# Designing a nanobody against an SGNH hydrolase-type esterase domain-containing protein from Bacillota

Target sequence: MKNVMIFGDSNTWGWDPSNDLVEVIKRWPDEVRWAGILQTELGDDFKVIPEGLNGRTTVWDDPIEEYRCGKDQIIPLLDTHAPLDLVIIMIGTNDLKCRYTVTAQDIANGASIVLDKTLAQVGAFGPNGPKVLLIAPPPLGPIEDGIFKFMFEGNREKSVQMAKFYQGVAESRGVPFFDASTVAKVSDIDGLHLGVDGHAALGKAVAAEVKKILG

Starting nanobody, numbered sequentially along the chain: QVQLVESGGGLVQPGGSLRLSCAASGFTFDDYSMGWFRQDPGKEREFVAALRGSGKSAAYADSVKGRFTISRDNAKNTLYLQMNNPKPEDTAVYYCARPEGFFYSASRRAPLYWGQGTQVTVSS

In silico complex, binder last:
């Protein structure tokens, strides 16, 4: 049994892009989410442990929603789910919120802090030591209206630039890298969250990457 | 005051068509996404369709996809639902809704503005 934890945000949690329009927040069913697709593609020799949190950042405290800072959360989660064979990190989209006022390089440096803390937590891993896959999250699409328009205003180009800096972070630490934009796009509904097709494409592509790493 | 007034409901035959309208006032209509929901007595309100302020992106519930079309006329501050090939299970009170425009919370029960609804009955 190989244990794979995914450290993610609302796209891992399974936020429905139509949530602007509802009183009760909808969450995609487990089998639709890319973590669930990953579990299905890997089969029973793997256990996928999804740790998606809506609004999770790399290193930034959110003064409005609170408790969103990924670097403060990663170590407790690693220890809670030990022993792990692989940790997949896909966070940074929420760092694009205008209230943080950071560059794409700052976001990648924030991801590097979470990555370095994960690699340093050697006791959370099995005898083969720490293994991490760093994923650059899919960039923003157009956000024309709704609650996210001003929250992410003007940051679409910055979101496209993140992948090159994430690749540099991964290469400098000698860990595998995957660019989610090669296979998945966010839904046109809110320009931010994955729809059914994006979840399926991402889960299938990451399954191939996990097999290369662990298999 | 945000006001949403639905009209155009009534009795329709299976396989026919009906067009619902929602007149909106009290806000800048084209700045907001709008949606249609429906409810049978004793059941939870059900999402039908949503449309962004520009009119360029729509979402539909699986149960109505391919049969219903949401549209808007921003010059008239009016949202529409074209109901083609309705089925008896489409019988419900249909509500026009505007979502909360400016605030997001991870634990939200976001208020929606609703109209009073219009009854659609599809004869069996």
């Amino acid at each position: 049994m190989k244990n794979v934890m995914i450290f993610g945000d609302s796209n891992t949690w399974g936020w429905d892009p139509s949530n602007d329009l509802v009183e009760v927040i909808k969450r995609w069913p487990d089998e639709v989410r890319w973590a669930g697709i990953l579990q299905t593609e890997l089969g029973d020799d793997f256990k996928v442990i999804p740790e998606g949190l809506n609004g999770r950042t790399t290193v930034w405290d959110d003064p409005i929603e609170e408790y969103r800072c990924g670097k403060d959360q990663i170590i407790p989660l690693l220890d809670t789910h030990a022993p792990l064979d692989l940790v997949i990190i896909m966070i940074g989209t929420n760092d694009l919120k205008c209230r943080y006022t950071v560059t794409a390089q700052d976001i990648a440096n924030g991801a590097s802090i979470v990555l370095d803390k994960t690699l340093a937590q050697v006791g959370a891993f099995g005898p083969n030591g720490p293994k991490v896959l760093l994923i650059a999250p899919p960039p923003l699409g157009p956000i024309e209206d709704g609650i996210f328009k001003f929250m992410f205003e003007g940051n679409r180009e910055k979101s496209v630039q993140m992948a090159k800096f994430y690749q540099g972070v991964a290469e400098s630490r000698g860990v595998p890298f995957f660019d989610a934009s090669t296979v998945a796009k966010v839904s046109d509904i809110d320009g931010l969250h994955l729809g059914v097709d994006g979840h399926a494409a991402l889960g299938k592509a990451v399954a191939a990457e996990v097999k290369k790493i662990l298999g | 005051q945000v006001q949403l007034v639905e009209s155009g409901g009534g009795l329709v035959q299976p396989g026919g068509s009906l067009r619902l309208s929602c007149a909106a006032s009290g806000f800048t209509f084209d700045d907001y996404s709008m949606g249609w929901f429906r409810q049978d007595p004793g059941k939870e309100r059900e999402f039908v369709a949503a449309l962004r302020g520009s009119g360029k992106s729509a979402a539909y519930a699986d149960s109505v996809k391919g049969r219903f079309t949401i549209s808007r006329d921003n010059a008239k501050n009016t949202l529409y639902l074209q109901m083609n090939n309705p089925k008896p299970e489409d019988t419900a009170v249909y509500y026009c809704a505007r979502p909360e425009g400016f605030f997001y919370s991870a634990s939200r029960r976001a208020p929606l503005y609703w109209g009073q609804g219009t009854q659609v009955t599809v004869s069996s």

All structures and binding outcomes here are computed predictions, with no affinity measurements behind them.

## CDR2 and its neighbouring loops

Round 1. What does p.Gly53Ala, in the binder's CDR2, do?

Prediction: It strengthens binding, and this design becomes the parent for further changes. Ala53 keeps glycine's backbone hydrogen bond to the target's Asp145 and also packs against that residue. The pose shifts: binder Phe47 meets target Val22 and binder Arg52 meets target Leu21, while binder Phe37 leaves Leu21 and binder Leu112 leaves both. The added methyl may help by filling a small gap, though the shift could matter too.

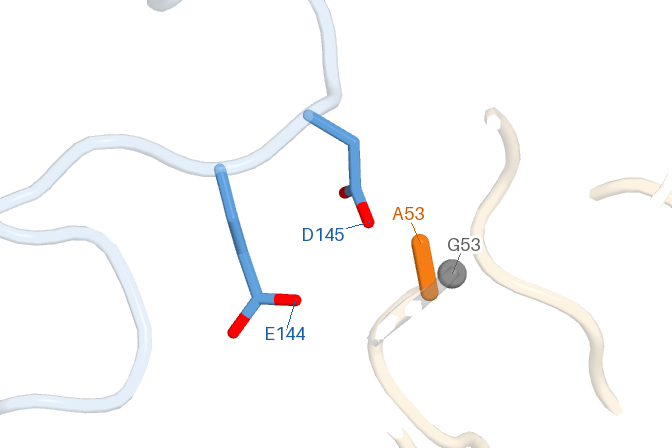
The p.Gly53Ala change beside target Glu144 and Asp145, with old side chains in gray, new ones in orange and target residues in blue. In every panel, a dashed line is a polar contact in that particular model; the text counts only contacts that most of the models share.

Round 2. How do p.Arg52Tyr and p.Ala53Gly in CDR2 fare with p.Gly101Pro in CDR3?

Prediction: The variant binds far worse, and the parent stays. In the parent, binder Arg52 forms salt bridges with the target's Asp20 and Asp145, which neutral tyrosine cannot do. Binder Gly101 only grazes target Ile147. The variant has no reliable placement on the target, and no single change can be blamed.

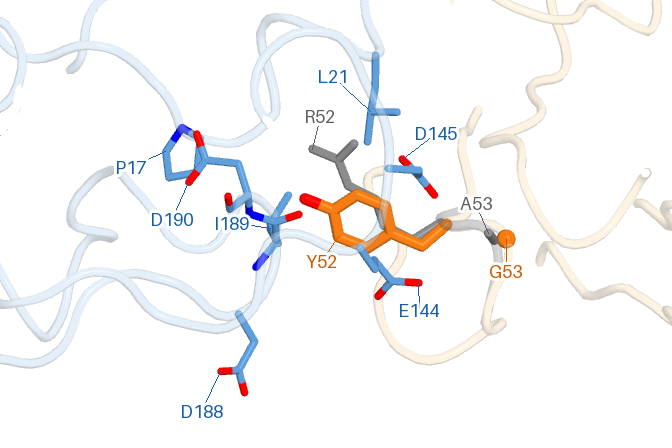
The p.Arg52Tyr and p.Ala53Gly changes, laid onto the parent's pose, near target Leu21, Glu144, Asp145 and Ile189.

Round 3. What happens with p.Glu100Asp in CDR3?

Prediction: It scores above the parent and is carried forward. Neither Glu100 nor Asp100 makes steady contact with the target, so contacts do not explain the gain. Aspartate keeps the charge on a shorter side chain, which might alter the loop's preferred shape.

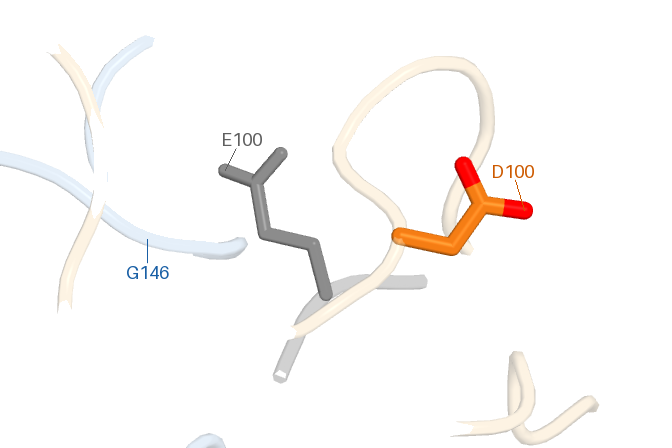
The p.Glu100Asp change near target Gly146.

Round 4. What comes of combining p.Asp31Gly in CDR1, p.Arg52Tyr in CDR2 and p.Tyr104Asp in CDR3?

Prediction: The combination comes out far behind and is dropped. In the parent, binder Asp31 lightly touches target Asp145, and binder Tyr104 brushes target Ile147 and Met151. The variant gives up Arg52's salt bridges and puts a charge where an aromatic ring bordered hydrophobic residues. Either could hurt, but the model finds no dependable pose to examine.

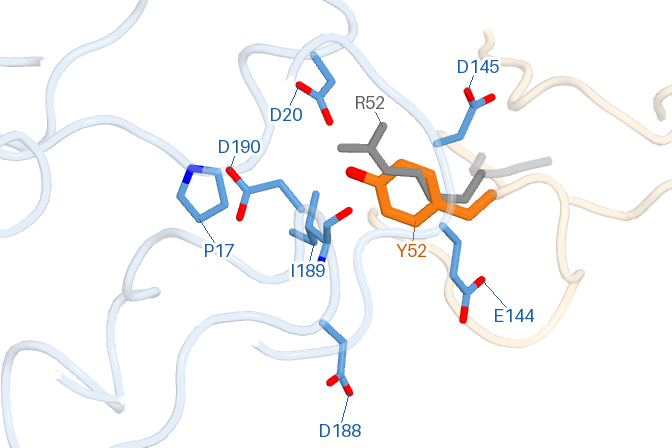
The p.Arg52Tyr change near target Asp20, Glu144, Asp145 and Ile189.

## Around the target's Asp20, Leu21 and Ile189

Round 5. How does p.Ala59Pro, in CDR2, compare with the parent?

Prediction: It weakens binding and is not kept. Binder Ala59 only skims the target's Ser18 and Ile189, whereas Pro59 packs against Ser18 and Leu21. However, binder Ser54 loses its backbone hydrogen bond to target Glu144. Proline's rigid ring may distort CDR2 enough to outweigh the new packing.

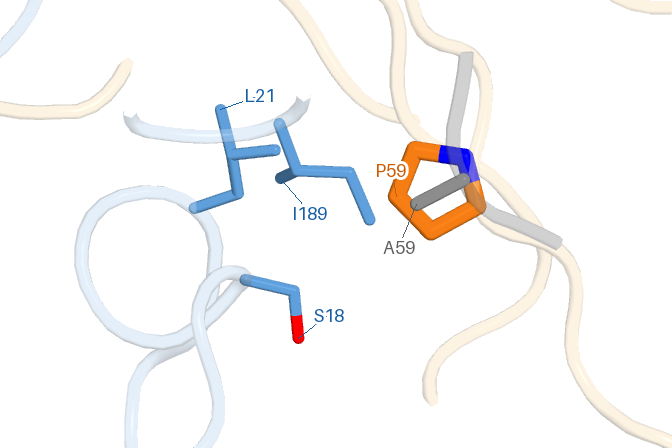
The p.Ala59Pro change beside target Ser18, Leu21 and Ile189.

Round 6. What is the effect of p.Ser33Arg in CDR1?

Prediction: The design binds far worse, so Ser33 stays. Serine hydrogen-bonds to the target's Asp145. Arg33 instead packs against that residue, forms a salt bridge with target Asp20 and hydrogen-bonds to the backbone of target Ile189. Meanwhile, binder Arg52 loses its own bridge to Asp20 and its packing on target Leu21. The two arginines appear to compete for one acidic site.

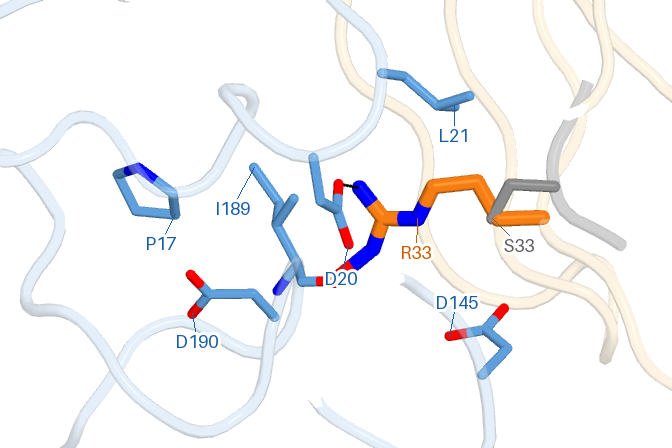
The p.Ser33Arg change among target Asp20, Leu21, Asp145 and Ile189.

Round 7. How do p.Arg52Tyr, p.Ala53Gly and p.Gly101Pro fare in a parent carrying Asp100?

Prediction: They come out ahead, and all three are carried forward. Binder Tyr52 trades arginine's salt bridges for a hydrogen bond to the backbone of target Ser18, and packs on Ser18, Leu21 and Ile189. Binder Gly53 retains the backbone hydrogen bond to target Asp145, and Pro101 grazes target Ile147.

Binder Asp31 now forms a backbone-to-backbone hydrogen bond with target Gly146, a salt bridge with Lys149 and packing against Phe150. These gains may outweigh the loss of binder Ser33's bond to Asp145 and of framework packing on target Val22. The same changes fall far behind in round 2, where the parent differs only in having Glu100, so their predicted value seems to depend on the surrounding sequence.

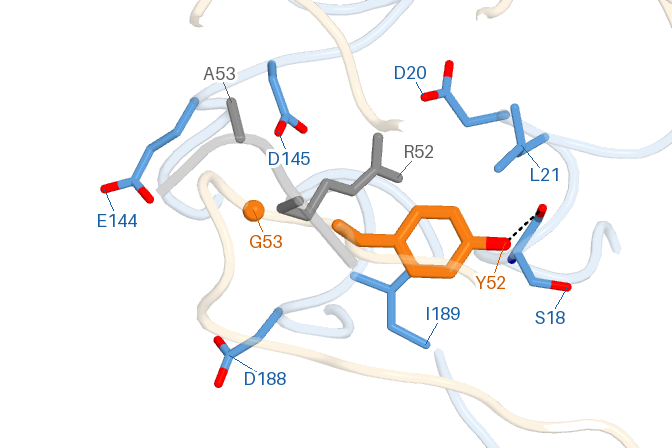
The p.Arg52Tyr and p.Ala53Gly changes beside target Ser18, Leu21, Asp145 and Ile189.

Round 8. What do p.Thr28Ile and p.Met34Leu in CDR1 do alongside p.Pro111Arg in CDR3?

Prediction: Together they strengthen binding and give the new parent. Binder position 28 has no steady target contact before or after, position 34 still just brushes target Leu21, and Arg111 gains only a faint contact with target Val22. The clearer gains lie elsewhere: binder Ser33 hydrogen-bonds to the backbone of target Asp20, framework Arg72 forms a salt bridge with target Asp145, and binder Pro101 packs on target Ile147. The benefit looks indirect and cannot be assigned to one change.

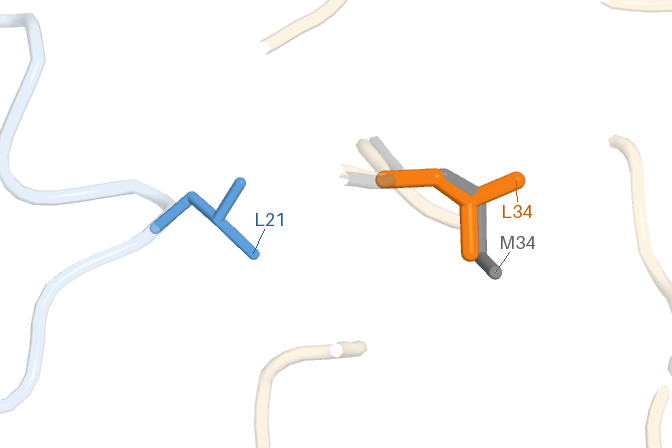
The p.Met34Leu change near target Leu21.

Round 9. What does p.Gly53Ser do in CDR2?

Prediction: It scores far below the parent and is set aside. Ser53 keeps the backbone hydrogen bond to target Asp145 and adds bonds to the backbones of target Asp188 and Ile189. Some new packing appears elsewhere, but binder Ser33, Phe37 and Pro101 lose their contacts with target Asp20, Leu21 and Ile147, respectively. Alanine helped here beside Arg52, so a side chain is not ruled out. Beside Tyr52, serine's new bonds may pull the binder out of register.

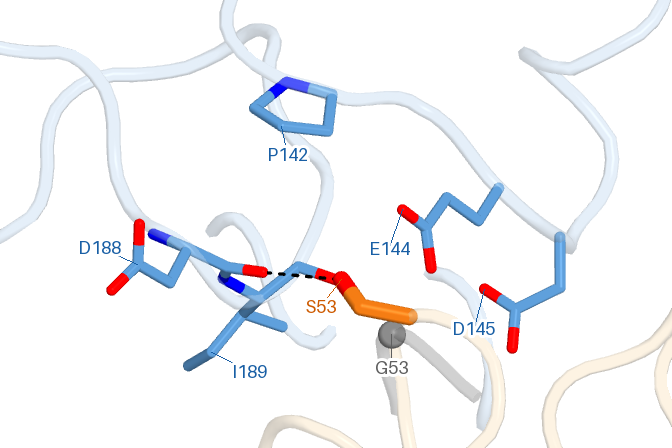
The p.Gly53Ser change near target Asp145, Asp188 and Ile189.

## CDR3 and CDR1 on either side of the interface

Round 10. How does p.Arg108Leu, in CDR3, turn out?

Prediction: Binding is about the same, and the parent keeps Arg108. Both side chains pack against the target's Trp13 and Ile25, suggesting that arginine's hydrocarbon stem matters more here than its charge. Binder Tyr52 loses its packing on target Leu21, and binder Ala106 its backbone hydrogen bond to target Asn54, with no clear net cost.

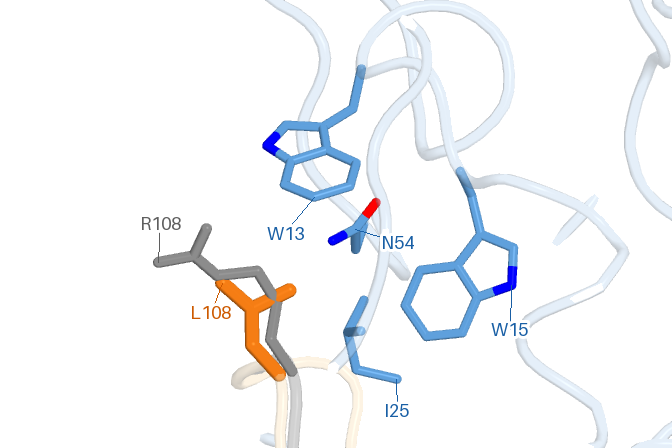
The p.Arg108Leu change beside target Trp13 and Ile25.

Round 11. What follows from p.Asp31Phe in CDR1?

Prediction: The variant binds worse, so Asp31 remains. Phe31 preserves the backbone bond with target Gly146 and the packing on Phe150, but can only lie against Lys149, where aspartate forms a salt bridge. Binder Ser33 also loses its bond to the backbone of target Asp20. Charge pairing seems worth more here than a larger hydrophobic surface.

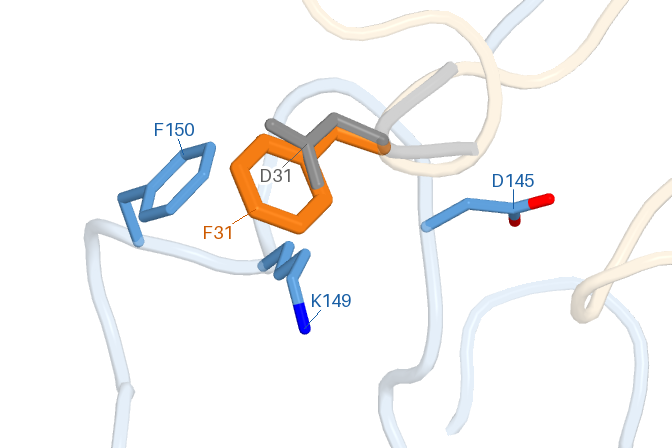
The p.Asp31Phe change beside target Lys149 and Phe150.

Round 12. What about p.Leu112Glu in CDR3?

Prediction: It greatly weakens binding and is discarded. Binder Leu112 packs against the target's Leu21, Val22 and Glu23, and with glutamate no trustworthy complex emerges. A carboxylate would probably be costly to bury against two hydrophobic residues, and could also repel Glu23.

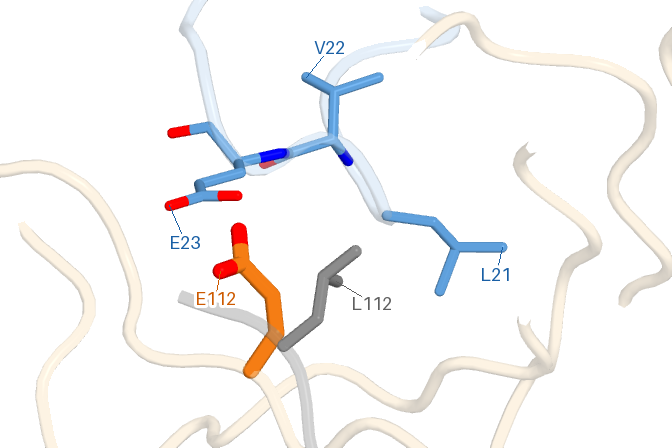
The p.Leu112Glu change beside target Leu21, Val22 and Glu23.

## CDR1 and CDR2 between the target's Leu21 and Asp145

Round 13. How does the binder respond to p.Tyr32Ala in CDR1?

Prediction: It comes out far behind, and Tyr32 is retained. The tyrosine only brushes the target's Asp145 and Gly146, and alanine makes no steady contact. Yet both neighbours suffer: binder Asp31 loses its hold on target Gly146 and Phe150, and binder Ser33 its bond to the backbone of target Asp20. The ring may support the shape of CDR1.

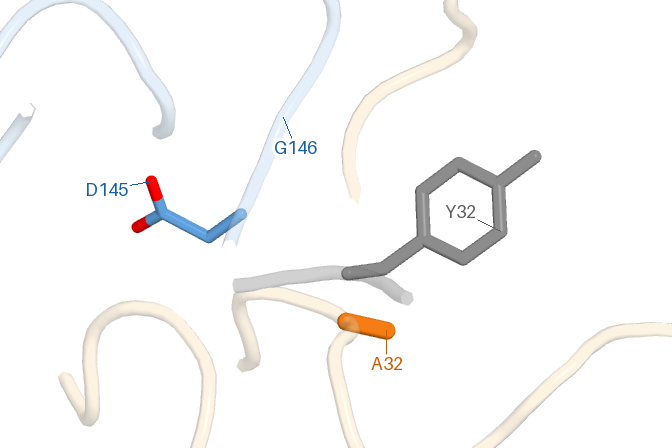
The p.Tyr32Ala change near target Asp145 and Gly146.

Round 14. What results from p.Tyr32Phe in CDR1, p.Tyr52Arg in CDR2 and p.Ser107Leu in CDR3?

Prediction: The set scores far below the parent and is not adopted. Binder Phe32 still grazes target Asp145, while Leu107 loses serine's faint contact with target Glu65. Binder Arg52 regains its salt bridges with target Asp20 and Asp145 but gives up tyrosine's contacts with Ser18. The pose shifts, and binder Asp31 loses target Gly146, Lys149 and Phe150. This largely reverses the rearrangement of round 7, hinting that position 52 helps set the pose, though no variant isolates it.

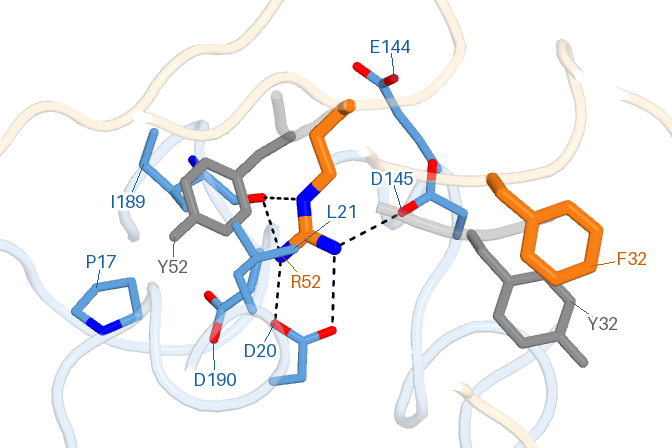
The p.Tyr52Arg and p.Tyr32Phe changes near target Asp20, Leu21, Asp145 and Ile189.

Round 15. What does p.Ala50Val do in CDR2?

Prediction: The design binds far worse, and the parent stands. Binder Ala50 lightly touches the target's Leu21, while the valine variant cannot be placed with any confidence. Its branched side chain may crowd Leu21 or nearby binder residues, but there are no new contacts to check this against.

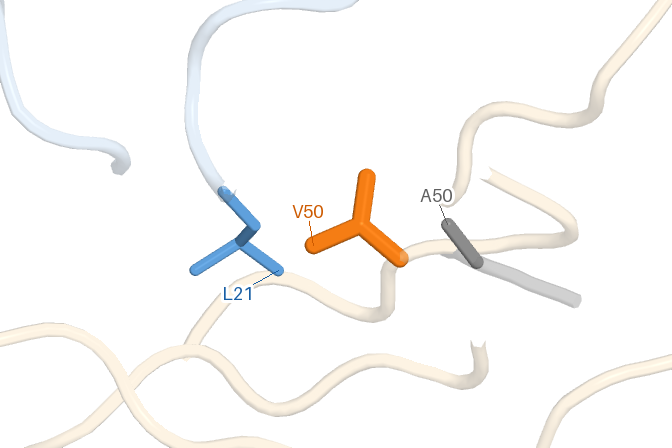
The p.Ala50Val change near target Leu21.

## The overall best design

The round 8 design is the overall best, predicted to bind far better than the start, with a confidently modelled interface. It carries p.Thr28Ile, p.Met34Leu, p.Arg52Tyr, p.Glu100Asp, p.Gly101Pro and p.Pro111Arg, with position 53 back to glycine.

Its sequence: QVQLVESGGGLVQPGGSLRLSCAASGFIFDDYSLGWFRQDPGKEREFVAALYGSGKSAAYADSVKGRFTISRDNAKNTLYLQMNNPKPEDTAVYYCARPDPFFYSASRRARLYWGQGTQVTVSS

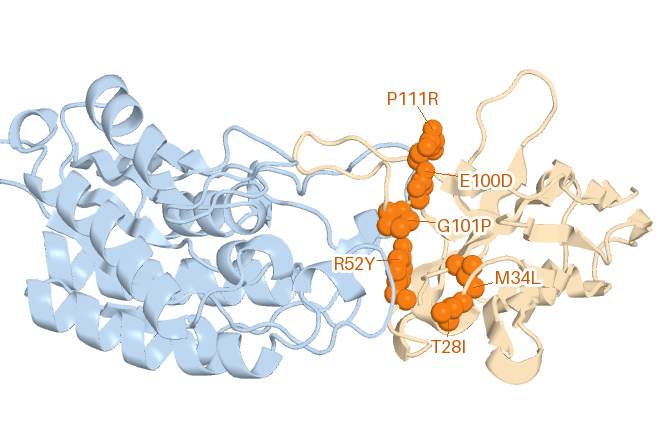
The whole final complex, with the target in pale blue, the binder in pale orange and side chains that differ from the start as orange spheres.

## What this target wants from a binder

The predictions favor hydrophobic cover over the target's Leu21 and Val22, supplied by binder Phe37, Tyr52, Pro99, Ala110 and Leu112. Binder Pro99, Pro101 and Tyr104 likewise cover target Ile147. Against target Trp13 and Ile25, either arginine or leucine serves at binder position 108.

The favored polar contacts are precisely placed. Binder Asp31 pairs with target Lys149, and a small Ser33 hydrogen-bonds to target Asp20. The target's Glu144 and Asp145 take salt bridges from binder Lys56 and Arg72, respectively, and Asp145 also bonds to the backbone of binder Gly53 and Ser54. Binder Tyr52 is favored together with Gly53, Asp100 and Pro101, and Tyr32 is worth keeping despite its light contact.

In the binders tested, the predictions disfavor phenylalanine at 31, alanine at 32, arginine at 33, valine at 50, serine at 53, proline at 59 and glutamate at 112. Above all, they favor changes that preserve the surrounding contacts, since a new bond at one position can cost more elsewhere.